# Fitting a nanobody to a helical patch on a heme utilization protein

A protein surface that mixes hydrocarbon with polar groups asks two things of a partner. Its nonpolar side chains need a closely fitting cover, while any amides and backbone groups buried alongside them need hydrogen bonds to replace those made with water. The site studied here, a mostly helical patch on a heme utilization protein from unclassified Candidatus Riflebacteria, poses both problems to a nanobody.

Target sequence, possibly one domain of the protein: MTTAQIASLSTDQIADLTTTQAKGLTALQIKALSTDQVAEIEAVDIQQFTATQIAAFTTTQIPALTSDQINALSATQIKALTTAQITSLSNAQIDNFTSDDIQALTNVQISKLTTTQITGLSTDQIAALTTSQISALTPDQVAVMTTDQIQALNFA

Starting nanobody: QVQLVESGGGLVQPGGSLRLSCVDSRSISNVLLRNWYRQAPGKERELVAALSSLGRPNYADSVKGRFTISRDNAKNTVYLQMRDLKPEDTAVYYCNLFSLSSGAFSPWGQGTQVTVSS

Predicted starting complex, target first:
């Protein structure tokens, strides 16, 4: 199936992809999806995506991921997000990250969170940071933390 | 093992002022945060004020407008200027710092007692 054929699929046809068909999508085919098509990929299919497929989402497509799709990501898939993809996540999407999701982030991914993303972290999410992840925080990131976030950081 | 030394506490009447000092005898390496905490009897230790390495202060709502955190680099000292003190400010006050070189917050010192008479 060509990228033009993928781009022409309806959202119903995207939702109807089998797990085998979803796992067979190439990086180019994933990049050809509209944001409406991305939002319709079933969470069970996203759960089966390889690191290469996860890394293929464009920074335009990343904000279209739904809460169900975010919650379906494994630790391996979260680690596969590029730094550009990390910075493109909205605070609403990051709000869906569980403690396990937060702990799955690499030190490089932590260091690339924007100051807007840092201020949006809940105290539970800050408390989930590992000692390794805490060491990855930058001066700019620490400088924007609230007193509640700093207290959660100290007792993490 | 580096340990910060707090001083300047005492007994004061409501509305009074005190300035706490915290001396870092080891002199700094990549400090991102300098903090003051307090612990009242029967309560958990709580953050009162924080000063980032970029100079941005942050305060708990309960002390905002009354307390000021500052530093004197020449003396390796962090200050907490407390004004308009209230009985609920009665606690042992502790400082610590967070350093990238250690990736950790410093150990707690002995603290300094602040008592505001009712």
């Amino acid at each position: 199936m060509t990228t033009a054929q993928i781009a022409s699929l309806s959202t119903d046809q995207i939702a109807d992809l089998t797990t085998t068909q979803a796992k067979g999508l190439t990086a180019l085919q994933i990049k050809a999806l509209s944001t409406d098509q991305v939002a319709e990929i079933e969470a069970v299919d996203i759960q089966q995506f390889t690191a290469t497929q996860i890394a293929a989402f464009t920074t335009t497509q990343i904000p279209a991921l739904t809460s169900d799709q975010i919650n379906a990501l494994s630790a391996t898939q979260i680690k596969a997000l590029t730094t550009a993809q990390i910075t493109s996540l909205s605070n609403a999407q990051i709000d869906n990250f569980t403690s396990d999701d937060i702990q799955a982030l690499t030190n490089v991914q932590i260091s690339k969170l924007t100051t807007t993303q840092i201020t949006g972290l809940s105290t539970d999410q800050i408390a989930a940071l590992t000692t390794s992840q805490i060491s990855a925080l930058t001066p700019d990131q620490v400088a924007v933390m609230t007193t509640d976030q700093i207290q959660a950081l100290n007792f993490a | 093992q580096v340990q910060l030394v707090e001083s300047g506490g005492g007994l004061v009447q409501p509305g009074g002022s005190l300035r706490l000092s915290c001396v870092d005898s080891r002199s700094i390496s990549n400090v991102l945060l300098r903090n003051w905490y307090r612990q009242a009897p029967g309560k958990e230790r709580e953050l009162v004020a924080a000063l980032s390495s970029l100079g941005r202060p942050n305060y708990a709502d309960s002390v905002k407008g009354r307390f000021t955190i500052s530093r004197d680099n020449a003396k390796n000292t962090v200050y907490l200027q407390m004004r308009d003190l209230k009985p609920e400010d009665t606690a042992v006050y502790y400082c610590n710092l967070f350093s990238l070189s250690s990736g950790a917050f410093s150990p707690w010192g002995q603290g300094t007692q602040v008592t505001v008479s009712s």

All structures and binding effects described here are computed, with none measured. Numbering runs sequentially along each chain and follows no antibody scheme. Residues numbered above 130 belong to the target, and all others named belong to the binder.

At the start, the binder's CDR1 and CDR2 loops lie mainly along target Pro139 to Thr147, while its framework and CDR3 meet Ile150 to Phe155. CDR3 also reaches Ile134. Each round makes one or more swaps in the parent, the best design so far, and is judged against it.

## Round 1: Ser102Leu

Ser102, in CDR3, has no steady contact with the target. Its swap to leucine is favored by the calculation, and the variant becomes the parent. Leu102 finds no lasting partner either, so the contacts do not explain the gain.

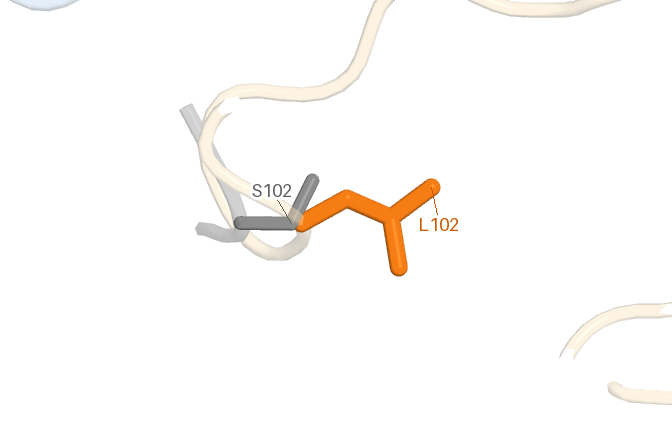
Ser102Leu, with the old side chain gray and the new one orange; target residues, blue in close-ups, are too distant to appear here. Throughout, dashed lines are the polar contacts of just the one model drawn; the text goes by what most predictions agree on, which may be fewer bonds.

## Round 2: Leu54Phe/Phe105Leu

Leu54 in CDR2 rests against target Pro139, Asp140 and Ala143, and Phe105 in CDR3 against Leu153 and Asn154. Exchanging their side chains is strongly disfavored, and the parent stays. The variant cannot be placed reliably on the target. Both positions remain hydrophobic, which suggests that shape matters at one or both.

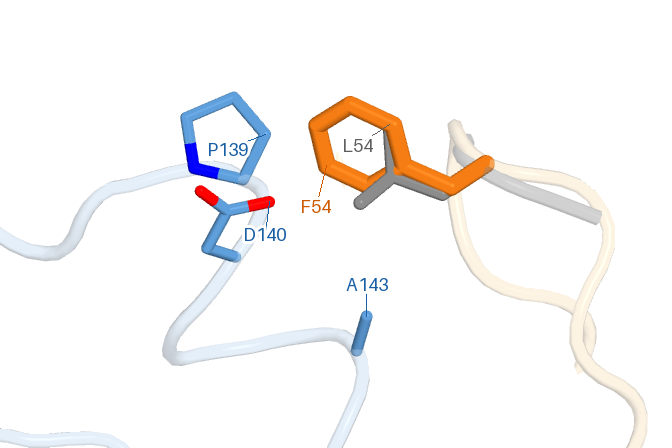
Leu54Phe, laid onto the parent's pose, beside target Pro139, Asp140 and Ala143.

## Round 3: Leu32Ile

Leu32 in CDR1 covers target Pro139 and Val142. The calculation strongly disfavors its isomer, isoleucine. Ile32 keeps Val142 but loses Pro139, and framework Tyr37 lets go of Asn154 and Phe155, although Asn58 and the Tyr59 backbone gain hydrogen bonds to Thr147. Moving the branch nearer the backbone may spoil the local fit and shift the whole binder.

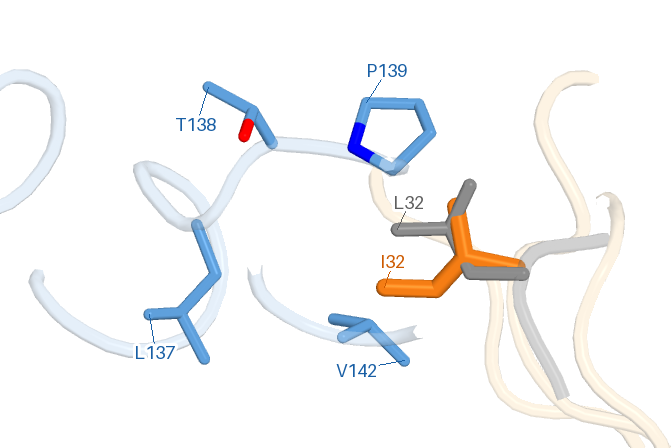
Leu32Ile with target Leu137, Thr138, Pro139 and Val142.

## Round 4: Leu32Val/Ser52Phe

Valine shortens Leu32, the partner of Pro139 and Val142, while phenylalanine enlarges Ser52, a CDR2 residue lying against Ala143. The pair is strongly disfavored and yields no dependable model of the complex. Lost reach at one position or crowding at the other could be responsible.

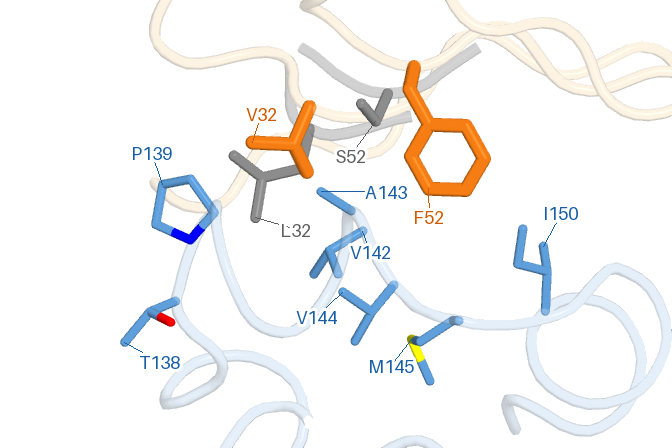
Leu32Val/Ser52Phe among target residues including Pro139, Val142, Ala143 and Ile150.

## Round 5: Ser52Arg

Here Ser52, beside target Ala143, changes alone to arginine. The swap is disfavored by the calculation. Arg52 touches Val142 and Ala143 and hydrogen-bonds to the backbone of Ala143 and Met145. However, Leu54 loses Ala143, and Asn58 trades its bond to Met145 for one to Thr147. The long side chain appears to make its contacts at its neighbors' expense.

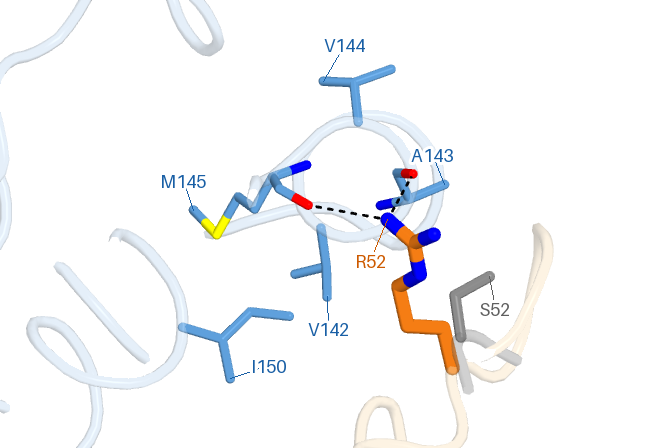
Ser52Arg with target Val142 to Met145 and Ile150.

## Round 6: Gly103His/Phe105Lys

In CDR3, Gly103 grazes target Ser135, and Phe105 lies on Leu153 and Asn154. Histidine and lysine in their places are disfavored. His103 only brushes Thr131 and Ser135. Lys105 moves to Phe155, which the binder's Phe98 also reaches, while Tyr37 loses both Asn154 and Phe155. A flexible, charged chain is plausibly a poor substitute for the ring, though the histidine may contribute.

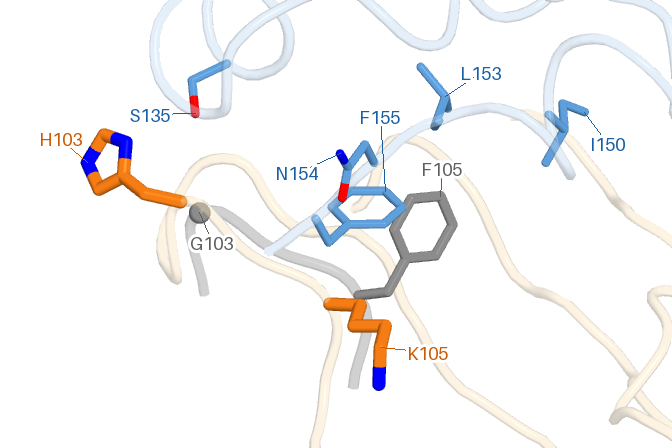
Gly103His/Phe105Lys near target Ser135, Leu153, Asn154 and Phe155.

## Round 7: Ser52Ala/Phe105Tyr

These swaps remove a hydroxyl from Ser52, next to Ala143, and add one to Phe105, next to Leu153 and Asn154. The calculation strongly disfavors the result, and no trustworthy binding geometry emerges. Alanine is smaller than serine, so crowding at position 52 cannot be the reason here.

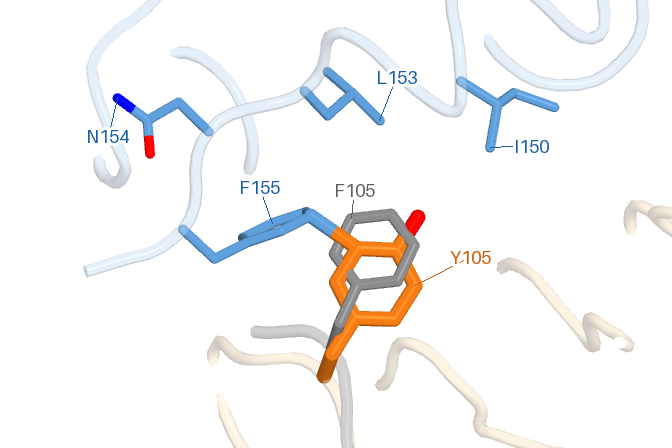
Phe105Tyr with target Ile150, Leu153, Asn154 and Phe155.

## Round 8: Ser52Ile/Phe105Leu

The same two positions, facing Ala143 and the Leu153–Asn154 pair respectively, now receive branched aliphatic side chains. This combination is strongly disfavored, and its placement on the target is uncertain. It shares Phe105Leu with round 2, which casts suspicion on that swap without isolating it.

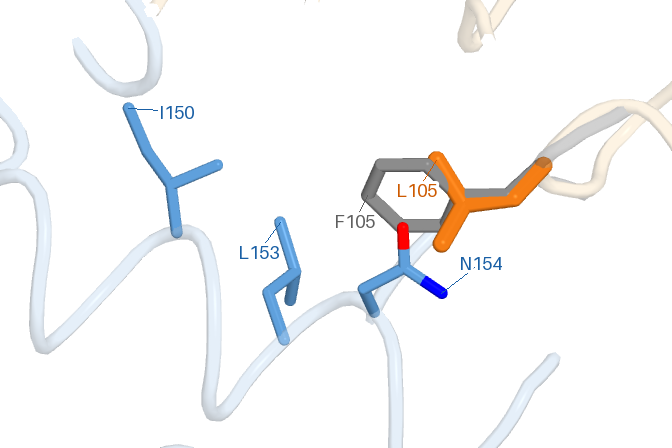
Phe105Leu, laid onto the parent's pose, near target Ile150, Leu153 and Asn154.

## Round 9: Ser52Leu/Arg56Asp

Leucine replaces Ser52 beside Ala143. Aspartate replaces Arg56, a CDR2 residue that leans on Val144 and hydrogen-bonds to the backbone from Ala143 to Met145. The variant is strongly disfavored, with no reliable complex to inspect. Aspartate cannot donate hydrogen bonds to backbone carbonyls as arginine does, but the loss of Ser52 could equally be the cause.

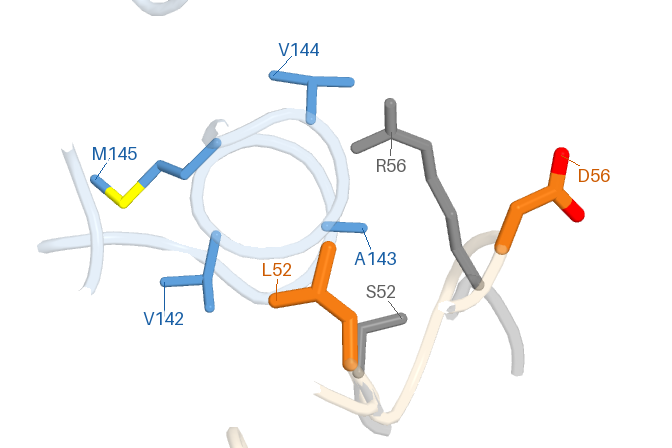
Ser52Leu/Arg56Asp, laid onto the parent's pose, along target Val142 to Met145.

## Round 10: Asn58Val/Leu100Pro

Asn58 in CDR2 bonds to the Met145 backbone and touches Thr146 and Thr147, while Leu100 in CDR3 rests on Ser135. Valine and proline at these positions are favored by the calculation and join Leu102 in the parent.

Val58 retains only Thr147, and Pro100 just grazes Ser135, so these residues do not account for the gain through added contact. Valine may suit the threonine's methyl group, or proline may steady the loop. Their effects cannot be separated.

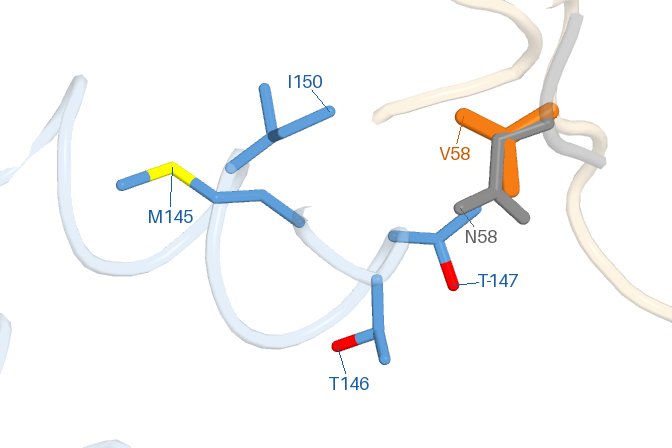
Asn58Val with target Met145, Thr146, Thr147 and Ile150.

## Round 11: Arg56Met/Pro57Ala

In this parent, Arg56 bonds to the backbone of Ala143 and Met145 and lies against Ala143 and Val144. Its neighbor Pro57 has no steady target contact. The calculation is essentially indifferent to their replacement by methionine and alanine, and the parent is kept. Met56 merely brushes Ala143, and Ala57 stays clear. Either the arginine's bonds bring little net benefit or the alanine offsets their loss.

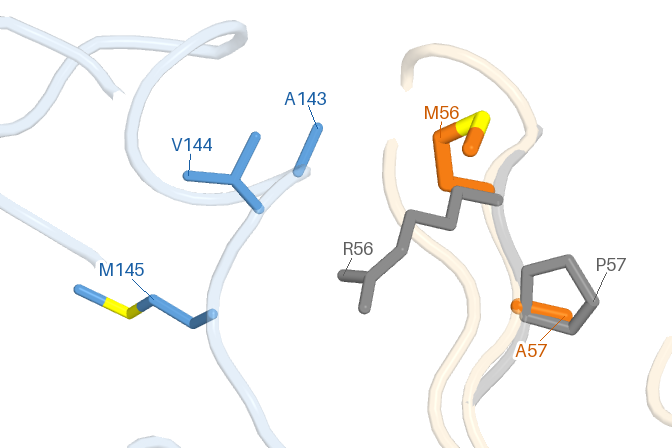
Arg56Met/Pro57Ala beside target Ala143, Val144 and Met145.

## Round 12: Ser29Pro/Arg56Met

Methionine again replaces the backbone-binding Arg56, now with proline for Ser29, a CDR1 residue without a steady target partner. This pairing is disfavored. Met56 rests on Ala143 and Pro29 remains unengaged. Phe98 gains Phe155, but framework Tyr37 and Arg45 lose it, and Tyr37 no longer lies against Asn154. Proline may distort CDR1, or Met56 may carry a cost that Ala57 masks in round 11.

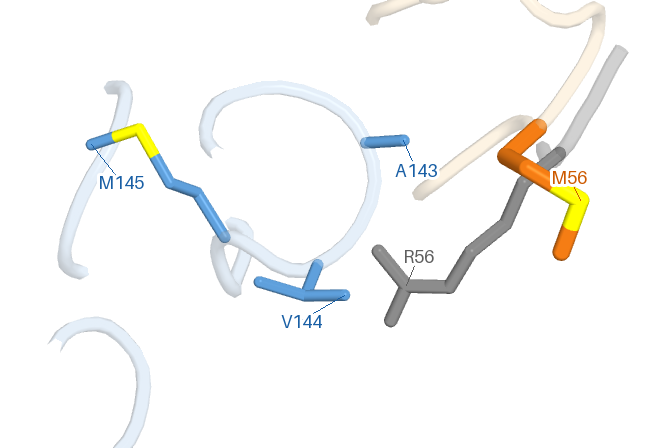
Arg56Met with target Ala143, Val144 and Met145.

## Round 13: Tyr59Ser/Phe105Tyr

Tyr59 in CDR2, in glancing contact with Thr147, becomes serine, and Phe105, on Leu153 and Asn154, becomes tyrosine. The calculation disfavors the pair. Both new residues keep the old contacts, leaving the decline unexplained. Since Tyr105 can occupy this site, Ser52Ala may contribute to the larger drop in round 7, although the parents differ.

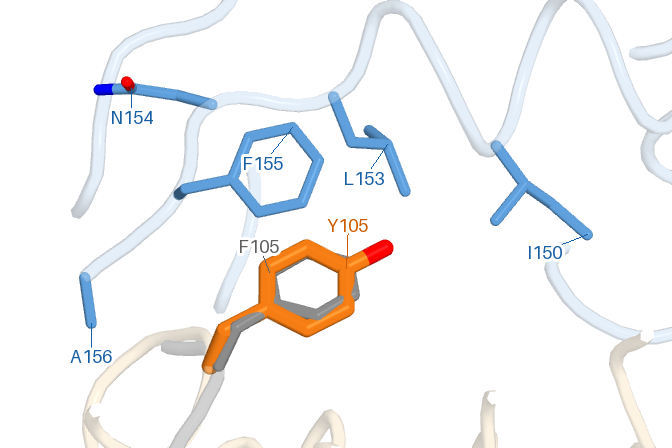
Phe105Tyr near target Ile150 and Leu153 to Ala156.

## Round 14: Asn35Ile/Phe105Thr

Isoleucine replaces Asn35, a CDR1 residue that skims Ile150, and threonine replaces the Phe105 ring over Leu153 and Asn154. Together they are strongly disfavored, and the model settles on no convincing arrangement. Threonine probably covers too little of the helix, though the swap at position 35 may do its own damage.

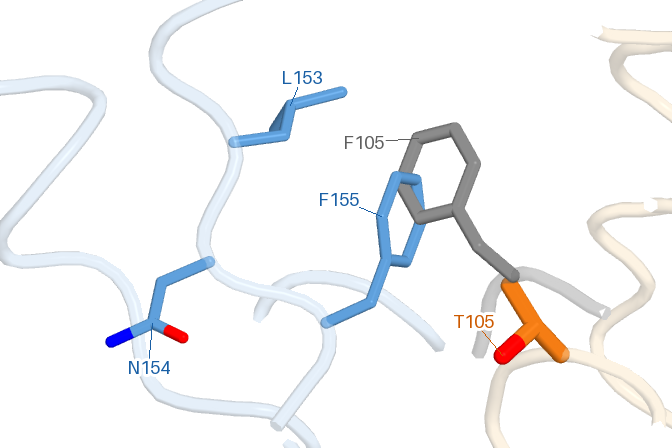
Phe105Thr with target Leu153, Asn154 and Phe155.

## Round 15: Leu32Asn

Leu32, against Pro139 and Val142, becomes asparagine, which is similarly branched but polar. The swap is strongly disfavored by the calculation. Asn32 makes only faint contact with Leu137, Pro139 and Val142. Farther away, Tyr37 and Arg45 lose Phe155, and Asn96 in CDR3 loses its hydrogen bond to Asn154. Taken with round 3, this suggests that the position needs both leucine's shape and its nonpolar surface.

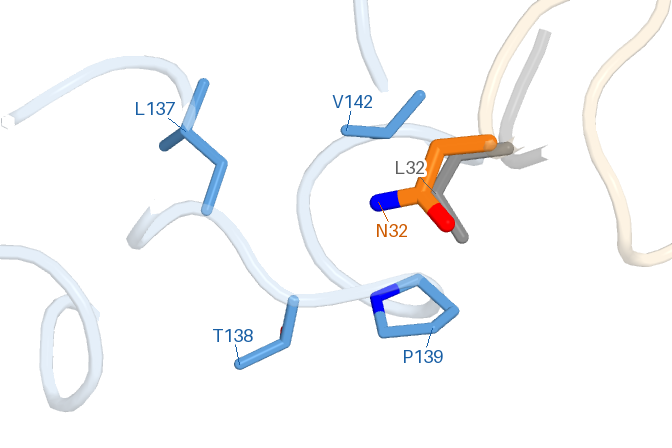
Leu32Asn beside target Leu137, Thr138, Pro139 and Val142.

## Round 16: Ser53Pro/Leu54Ile

In CDR2, Ser53 lightly touches Pro139, while Leu54 spans Pro139, Asp140 and Ala143. The calculation strongly disfavors proline and isoleucine here. Pro53 settles against Pro139, but Ile54 has no steady contact, and framework Tyr37, Arg45 and Trp108 all lose Phe155. Two conformationally restrictive residues side by side may reshape the loop and tilt the binder.

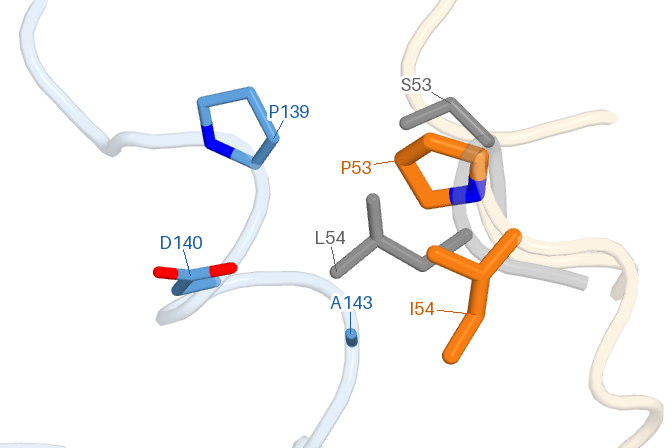
Ser53Pro/Leu54Ile with target Pro139, Asp140 and Ala143.

## Round 17: Pro57Ala/Ala104Gly

Neither Pro57 in CDR2 nor Ala104 in CDR3 touches the target steadily. Their swaps to alanine and glycine are favored, and both enter the parent. Ala57 stays clear, while Gly104 grazes Ile134 and Ser135. Arg56 adds a hydrogen bond to the Val144 backbone, and Phe98 reaches Leu153. Greater backbone freedom may let these neighbors settle more closely, but neither swap can take sole credit.

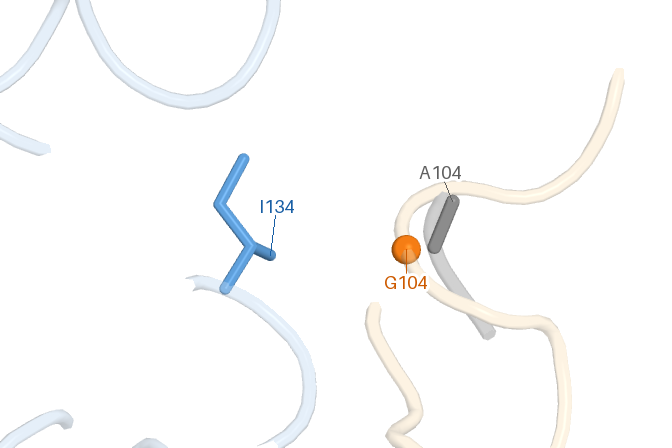
Ala104Gly near target Ile134.

## Round 18: Leu54Met/Gly104Asn

Methionine replaces Leu54 on Pro139, Asp140 and Ala143, and asparagine replaces Gly104 at the fringe of Ile134 and Ser135. The result is strongly disfavored by the calculation. Met54 loses Asp140, and Asn104 only skims Thr131, Ile134 and Ser135. The Gly103 backbone gains a bond to Ser135, but Phe98 leaves Leu153 and Pro100 leaves Ser135. A poorer fit at position 54, a rearranged CDR3 or both could be responsible.

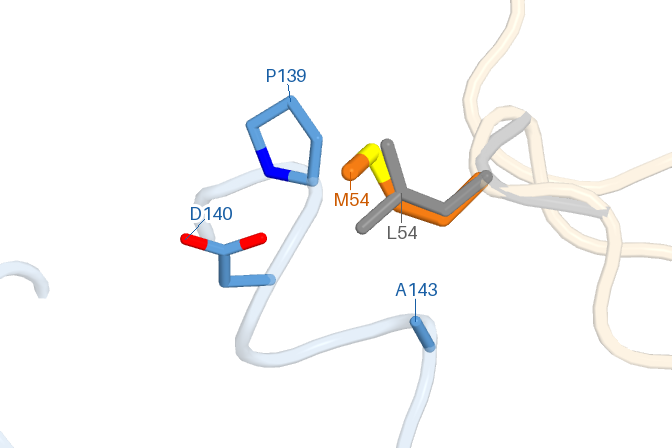
Leu54Met with target Pro139, Asp140 and Ala143.

## The resulting design: Pro57Ala/Asn58Val/Leu100Pro/Ser102Leu/Ala104Gly

The best design is the parent established in round 17. It is strongly favored over the starting nanobody, and its interface is predicted with confidence.

Final sequence: QVQLVESGGGLVQPGGSLRLSCVDSRSISNVLLRNWYRQAPGKERELVAALSSLGRAVYADSVKGRFTISRDNAKNTVYLQMRDLKPEDTAVYYCNLFSPSLGGFSPWGQGTQVTVSS

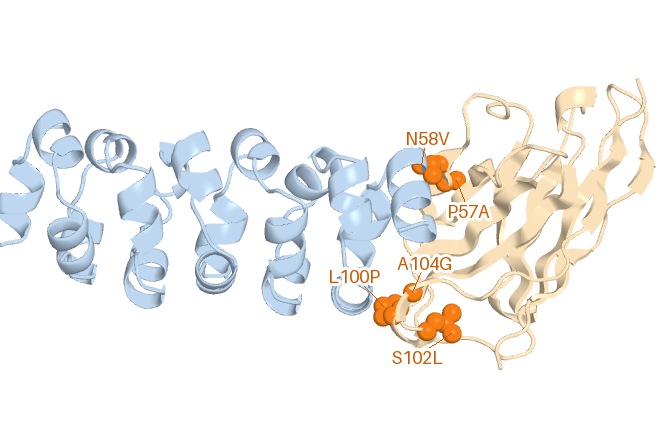
The whole final complex, with the target pale blue, the binder pale orange and the side chains that differ from the start as orange spheres.

## What this target wants from a binder

The predictions favor closely fitted aliphatic side chains over target Pro139, Val142, Ala143 and Ile150, supplied by the binder's Leu32, Leu33, Leu47 and Leu54. The case is clearest for Leu32, where both an isomer and a polar look-alike are strongly disfavored. Replacements of Leu54 also fare badly, though always alongside another swap. Serine remains preferred at position 52, valine is accommodated at 58, and Arg56 bonds to the target backbone without being clearly essential.

Around target Leu153, Asn154 and Phe155, the favored models use the aromatic rings of Tyr37, Phe98, Phe105 and Trp108. Tyr37 and Asn96 hydrogen-bond to Asn154, and the backbone of Arg45 and Leu47 bonds to Gln151. Every variant lacking Phe105 is disfavored, although none changes it alone.

The predicted gains come from swaps at the margins of the interface, in positions 57, 58, 100, 102 and 104, mostly made in pairs. The calculations argue against reshaping Leu32 or Leu54, against adding hydrogen bonds that displace a neighbor's contacts, and against loop changes that draw the framework away from target Asn154 and Phe155.